# Fitting an antibody to a MerR family regulator

How do you grip a surface that offers small hydrophobic side chains right beside charged and polar ones? A binder has to cover the former while leaving the latter with water or a hydrogen-bonding partner. That is the problem our antibody Fv faces at a largely helical site on a MerR family transcriptional regulator from Actinomycetota.

Here is the target: MSSRRLGGTLEHQPQHLARPSSDQAVYGISVAAELLNVAPQTLRVYEARGLVEPSRTSGGTRRYSDDDLDRVRRIGELLAAGLNLAGVKLVLEMELETRRLRAELEEAHARLERERSSSTRSS

And here is our starting binder: VH: QVQLVQSGAEVKKPGASVKVSCKASGYTFTHYIMNWMRQAPGQGLEWMGWIITSTGIATYADKFQGRVTFTLDTSISTAYMELSRLRSDDTAVYYCARSSPANIQSPFDKWGQGTLVTVSS VL: DVVMTQSPLSLPVTLGQPASISCRSSQSLLHSDGNYALHWYLQKPGQSPQLLIYLASNRAWGVPDRFSGSGSGTDFTLKISRVEAEDVGVYYCMQNIQPPITFGQGTKLEIK

Modelled complex:
Amino acid sequence: MSSRRLGGTLEHQPQHLARPSSDQAVYGISVAAELLNVAPQTLRVYEARGLVEPSRTSGGTRRYSDDDLDRVRRIGELLAAGLNLAGVKLVLEMELETRRLRAELEEAHARLERERSSSTRSS
Amino acid sequence: QVQLVQSGAEVKKPGASVKVSCKASGYTFTHYIMNWMRQAPGQGLEWMGWIITSTGIATYADKFQGRVTFTLDTSISTAYMELSRLRSDDTAVYYCARSSPANIQSPFDKWGQGTLVTVSS
Amino acid sequence: DVVMTQSPLSLPVTLGQPASISCRSSQSLLHSDGNYALHWYLQKPGQSPQLLIYLASNRAWGVPDRFSGSGSGTDFTLKISRVEAEDVGVYYCMQNIQPPITFGQGTKLEIK
């Protein structure tokens, strides 16, 4: 069985079943904290500071997605690089904007390539 | 099972360099920061620095700045520590240990077995 | 740098008796999330360190409940309610409130 670390992870990976999408909120706070190897209070502080926004069930219970876990790891990496929480928030916002602009650029390039392919025909 | 397996013992002369490897298994390598410590014979533990495994950004303790370099090979889940211009007082057991990046106040929950580096003329 | 001071440095204990190790930091270890960035490790003879207590008072997985941690601010204590032969080794406290990460000098626990 997989070992646990500070509350640990409970899995090794013989699984072949379809996994939830990375944005699907599936983990409660205790499981999320265990997977991240941190105290649950760390997650509550990050939420209170607006750095992570987990979903809530109809009963108000927090649920974290794989994307939320990655975001929390990223917050910690930026803190380890020497940023304060305000700096972390700014960098995360800039990273989102950069991804958006890259996606728009890729789409614009693909559109131009389709137009060039269409215009090279002579009929 | 989470393991950190380090390279074997080394004997070096003053002025040489040593490169210690730390191979991770049983977890996603880029989900954890790798820390490096050393322990001189009969002495306590000393933190040398860490490397963020997802980015390769390293932070070095001031005492080692300029002599130590941390590197990674993520394709084989391995971290490296290289210490240059060795002196006799660099004789120590060198350890790698992981910590969760989700909070820099996370403990070192798994340690390598240690690598003895002996520096003698 | 945050200086970590342990006492005692040598701790001979009779089997079955309690033991207590003190760790004091040169500044508060309280993080803004309400946790104390203070951890305890045991290095048994010939082994690498292993985590015992994290964030001042939480037992790591598999650590017996005879081990407990307490404290706040700058003063922290590790207690062993009933010492067993397997508890022999050197105990270190560690702070990671800020780099550089620093350790106490170690407390060598021995059986009388």

Every structure is computed, and every verdict on binding is a prediction from a modelled interface, not a measurement. H: and L: mark the heavy and light chains, each numbered sequentially, and target residues have no prefix. Each design modifies the best so far, the incumbent.

## 1. H:I33L and L:S32L

We begin with H:I33L in CDR-H1 and L:S32L in CDR-L1, and the design ranks higher. The heavy-chain leucine rests against A80, which isoleucine only grazes. The light-chain leucine brushes V45 and L85 as well as serine's neighbour, R49. Better hydrophobic coverage is a plausible reason, and the pair goes forward together.

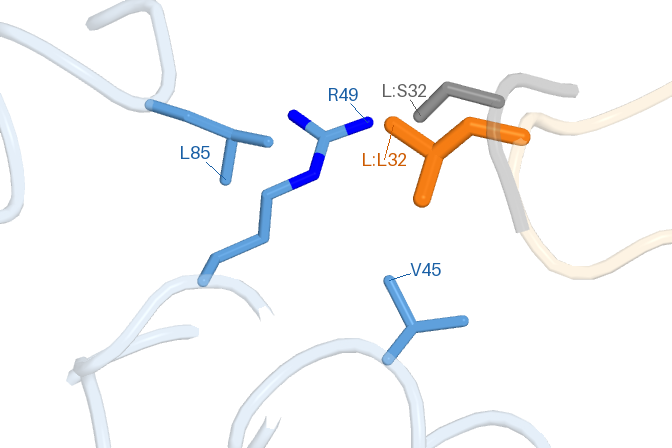
L:S32L beside V45, R49 and L85, with the old side chain gray, the new one orange and target residues blue. Each close-up shows one of several predicted models, with close polar atoms joined by dashes; the text counts only contacts that most of the models share.

## 2. H:T30S and H:W50L

With H:T30S in CDR-H1 and H:W50L in CDR-H2, predicted binding is far weaker. Position 30 skims E77 either way. But leucine hardly reaches A80, where tryptophan packs, and H:I52 loses its hold on A80 and A81. The broad ring may support this whole patch. We keep the incumbent.

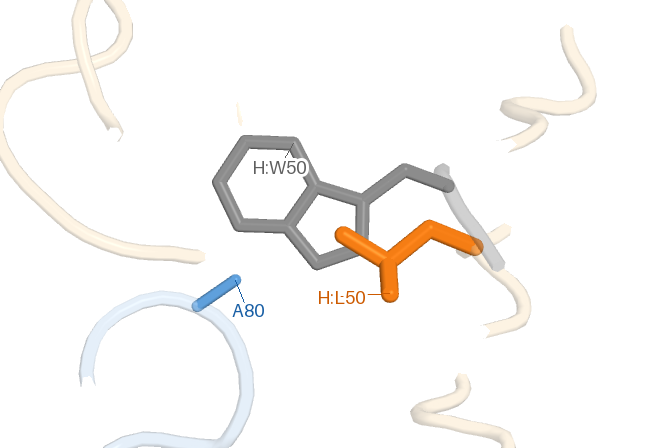
H:W50L next to A80.

## 3. H:L33D and H:D109L

Now take H:L33D with H:D109L in CDR-H3: this design ranks far lower. It cannot be placed reliably, so we reason from the incumbent. One substitution puts a charge where leucine meets the methyl group of A80, and the other removes a hydrogen-bonding partner for N37. Either could be costly.

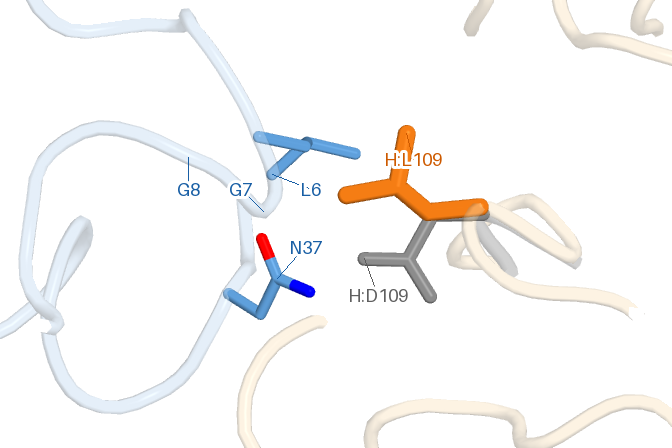
H:D109L, laid onto the earlier design's pose, near the target's L6, G7, G8 and N37.

## 4. H:R98Y and H:N103Y

Two tyrosines in CDR-H3, H:R98Y and H:N103Y, weaken predicted binding. H:Y103 still lies against V38 and T42 but lacks asparagine's hydrogen bond to T42. Position 98 loses its faint contacts with G7 and N37, and N37 also loses packing from H:Y32 and H:S100 and its bond to H:D109. New contact between H:I104 and G76 apparently cannot compensate.

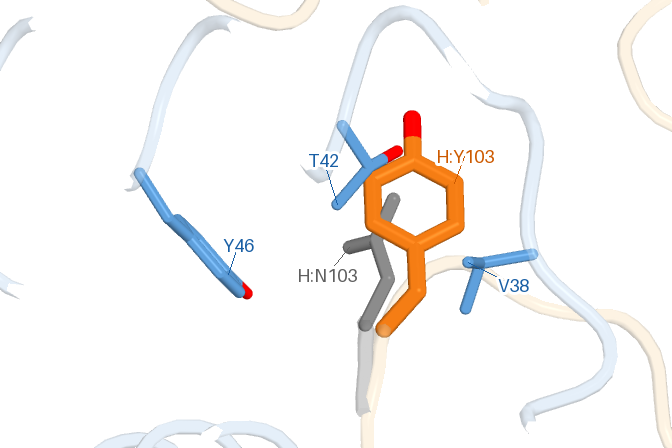
H:N103Y with V38, T42 and Y46.

## 5. H:H31D and H:S54N

Combining H:H31D in CDR-H1 with H:S54N in CDR-H2 gives a much lower rank. Yet aspartate keeps histidine's packing against R73 and adds a salt bridge, while asparagine keeps serine's hydrogen bond to E77 and adds packing. The contacts do not explain this result.

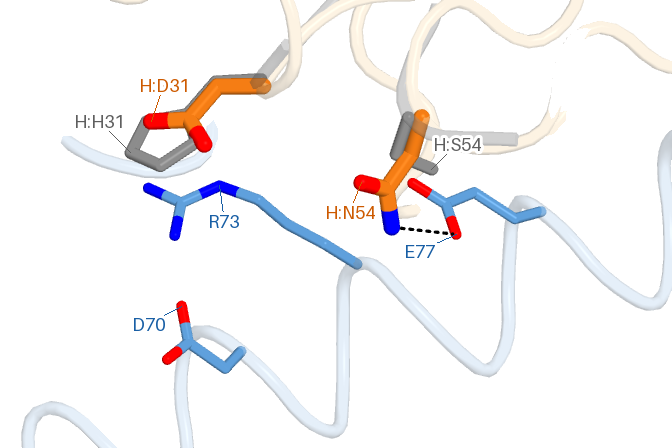
H:H31D and H:S54N alongside D70, R73 and E77.

## 6. H:W50Y and H:R98Y

Next come H:W50Y and H:R98Y, and predicted binding falls sharply. No dependable pose emerges. Tyrosine may be a poor replacement for tryptophan over A80, or for arginine near G7 and N37. Both positions also figure in earlier losses, so we cannot divide the blame.

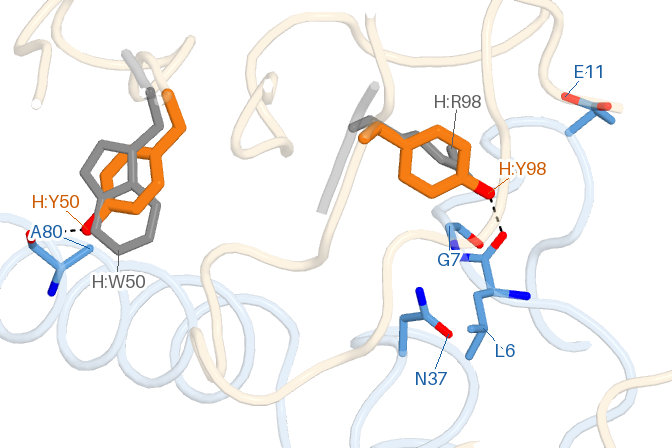
H:W50Y and H:R98Y with the target's L6, G7, E11, N37 and A80.

## 7. H:A102L and L:N35E

The design carrying H:A102L in CDR-H3 and L:N35E in CDR-L1 ranks far below the incumbent, and its placement is uncertain. In the incumbent, H:A102 nestles against the target's L36 while its backbone bonds to Y46, so leucine may be too bulky. The new charge near A39 and Q41 could also matter.

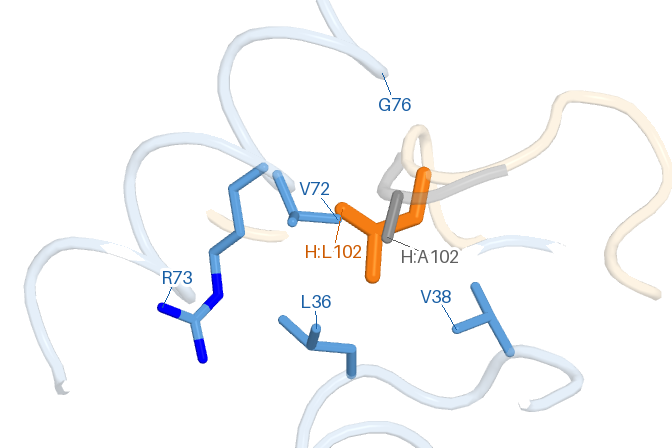
H:A102L among the target's L36, V38, V72, R73 and G76.

## 8. H:P101E and H:A102V

What about H:P101E with H:A102V? Predicted binding is much weaker, again without a trustworthy pose. Glutamate replaces a proline lying against R73 and E77, and might be repelled by E77. Valine, like leucine before it, may crowd alanine's space.

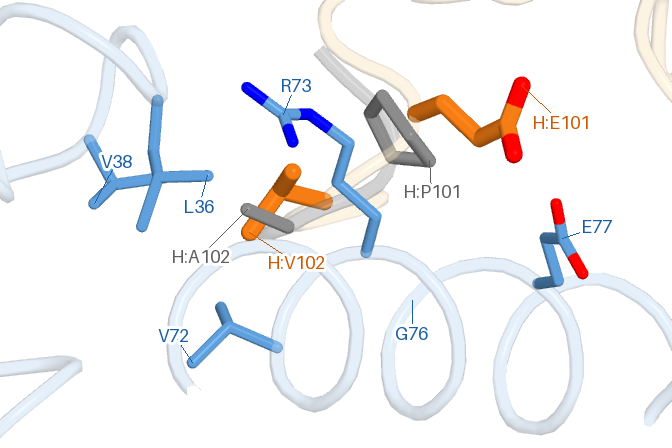
H:P101E and H:A102V with the target's L36, V38, V72, R73, G76 and E77.

## 9. H:S54N and H:P101I

Pair H:S54N with H:P101I, and predicted binding is stronger. Isoleucine keeps proline's contacts with R73 and E77 and extends to G76, where the absence of a side chain leaves room on the helix. Asparagine again bonds to E77 and packs against it. The contrast with design 5 suggests that its companion substitution matters greatly. This is our new incumbent.

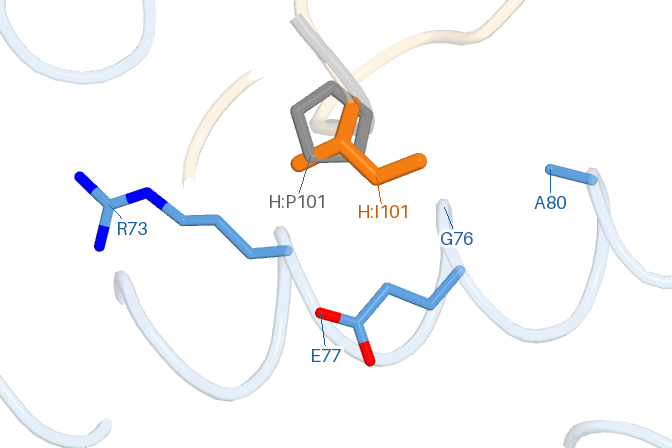
H:P101I beside R73, G76, E77 and A80.

## 10. H:Y32T and H:T59A

H:Y32T in CDR-H1 and H:T59A in CDR-H2 together rank lower. Tyrosine's hydrogen bond to N37 disappears, as does the glancing contact of position 59 with A80, and the pose shifts. Both replacements are probably too short to reach the target.

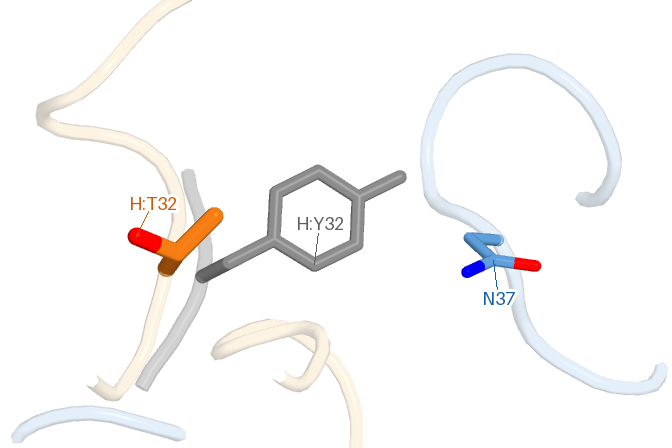
H:Y32T near N37.

## 11. H:H31F and H:N103G

With H:H31F and H:N103G, the ranking stays about level. Phenylalanine lies against R73 as histidine does. Glycine gives up the bond to T42 and most contact with V38, and the bond from H:A102 to Y46 also goes. Those contacts may be dispensable, or phenylalanine may offset their loss. The incumbent stays.

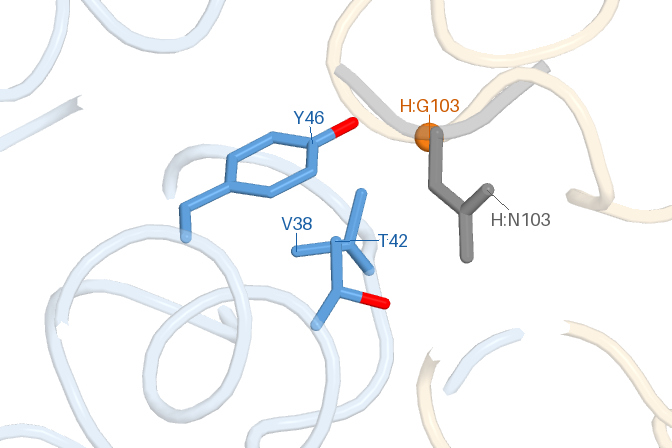
H:N103G with V38, T42 and Y46.

## 12. H:Y32H and L:D33F

Trying H:Y32H with L:D33F in CDR-L1 leaves predicted binding essentially unchanged. Histidine preserves the hydrogen bond to N37. Phenylalanine reaches beyond aspartate's contact with V45 to Y46 and L51, but the pose shifts and H:N103 stops packing against V38. Gains and losses may cancel, and neither substitution is kept.

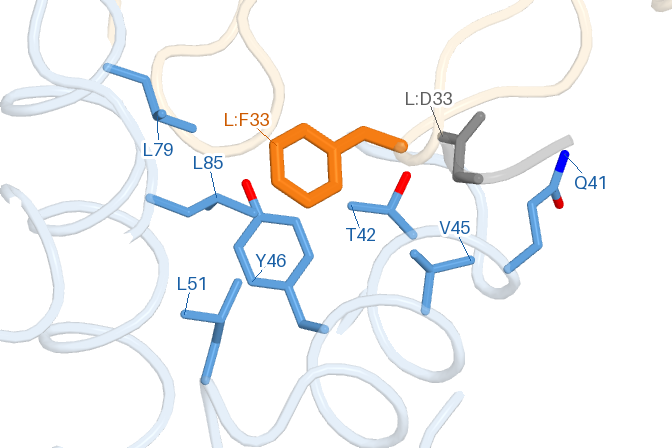
L:D33F among the target's Q41, T42, V45, Y46, L51, L79 and L85.

## 13. H:N54L and L:Y54S

H:N54L, together with the framework substitution L:Y54S, ranks far lower. Leucine cannot replace asparagine's hydrogen bond to E77, and serine loses tyrosine's slight contact with S3. The binder shifts, also separating H:Y32 from N37 and L:L32 from V45. Losing the polar partner for E77 is a likely contributor, though it is not isolated here.

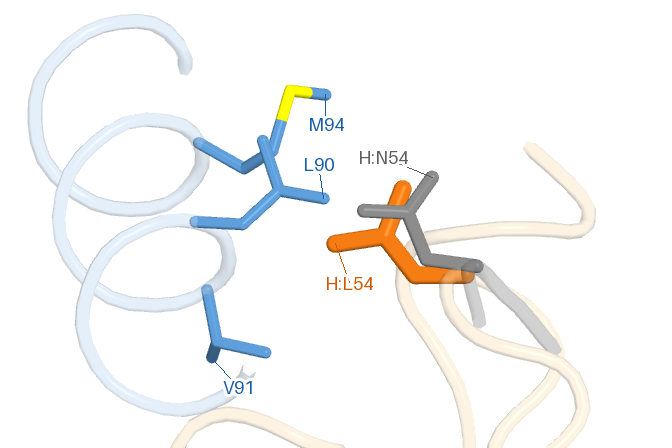
H:N54L, with the old binder laid onto the new pose, and the target's L90, V91 and M94.

## 14. H:Q105N and L:L32S

When we make H:Q105N in CDR-H3 and L:L32S, predicted binding weakens greatly, and the pose is unresolved. Serine removes the leucine that covers V45. H:Q105 has no consistent target contact, but shortening it could disturb its loop.

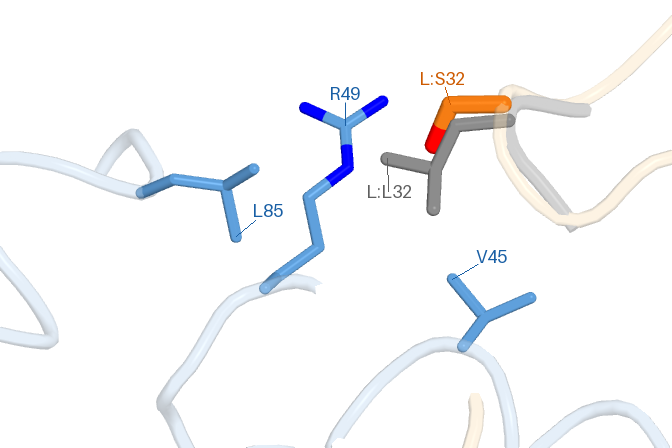
L:L32S, laid onto the earlier design's pose, near V45, R49 and L85.

## 15. H:I101V and L:H31A

H:I101V, joined by L:H31A in CDR-L1, ranks higher. Valine holds R73 and E77 but releases G76, while H:A102 gains contact with R73 and L:L32 loses its packing against V45. Neither residue at light-chain position 31 steadily touches the target. The loops may settle better, though the contacts offer no clear explanation. Both substitutions are kept.

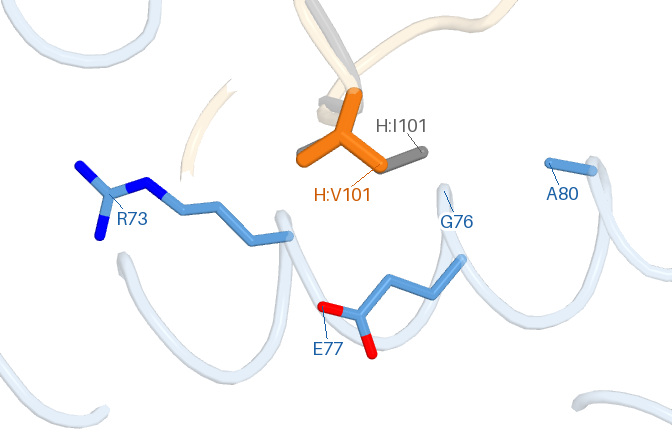
H:I101V beside R73, G76, E77 and A80.

## What this target wants

Design 15 is the best overall, ranking far above the start with a confidently predicted interface. It carries H:I33L, H:S54N, H:P101V, L:H31A and L:S32L.

Its sequence is: VH: QVQLVQSGAEVKKPGASVKVSCKASGYTFTHYLMNWMRQAPGQGLEWMGWIITNTGIATYADKFQGRVTFTLDTSISTAYMELSRLRSDDTAVYYCARSSVANIQSPFDKWGQGTLVTVSS VL: DVVMTQSPLSLPVTLGQPASISCRSSQSLLALDGNYALHWYLQKPGQSPQLLIYLASNRAWGVPDRFSGSGSGTDFTLKISRVEAEDVGVYYCMQNIQPPITFGQGTKLEIK

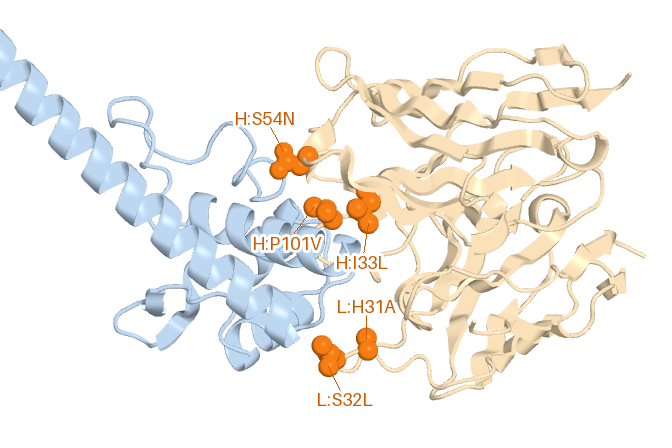
The final complex, with the target pale blue, the binder pale orange and side chains that differ from the start as orange spheres.

Because substitutions come in pairs, our lessons are inferences. The predictions favor hydrophobic cover around A80, supplied by H:L33, H:W50, H:I52 and H:I104, and a leucine at L:32 near V45 and L85. Against R73 and E77, they favor a branched nonpolar residue at H:101, followed by a small alanine at H:102. A histidine or phenylalanine ring at H:31 appears to suit R73.

Around this core, they favor hydrogen-bonding partners: H:N54 for E77, and H:S100, H:D109 and tyrosine or histidine at H:32 for the target's L36 and N37.

They disfavor designs that put acids at H:31, H:33 or H:101, enlarge H:A102, shrink H:W50, place tyrosine at H:98, or strip E77 and N37 of their polar partners.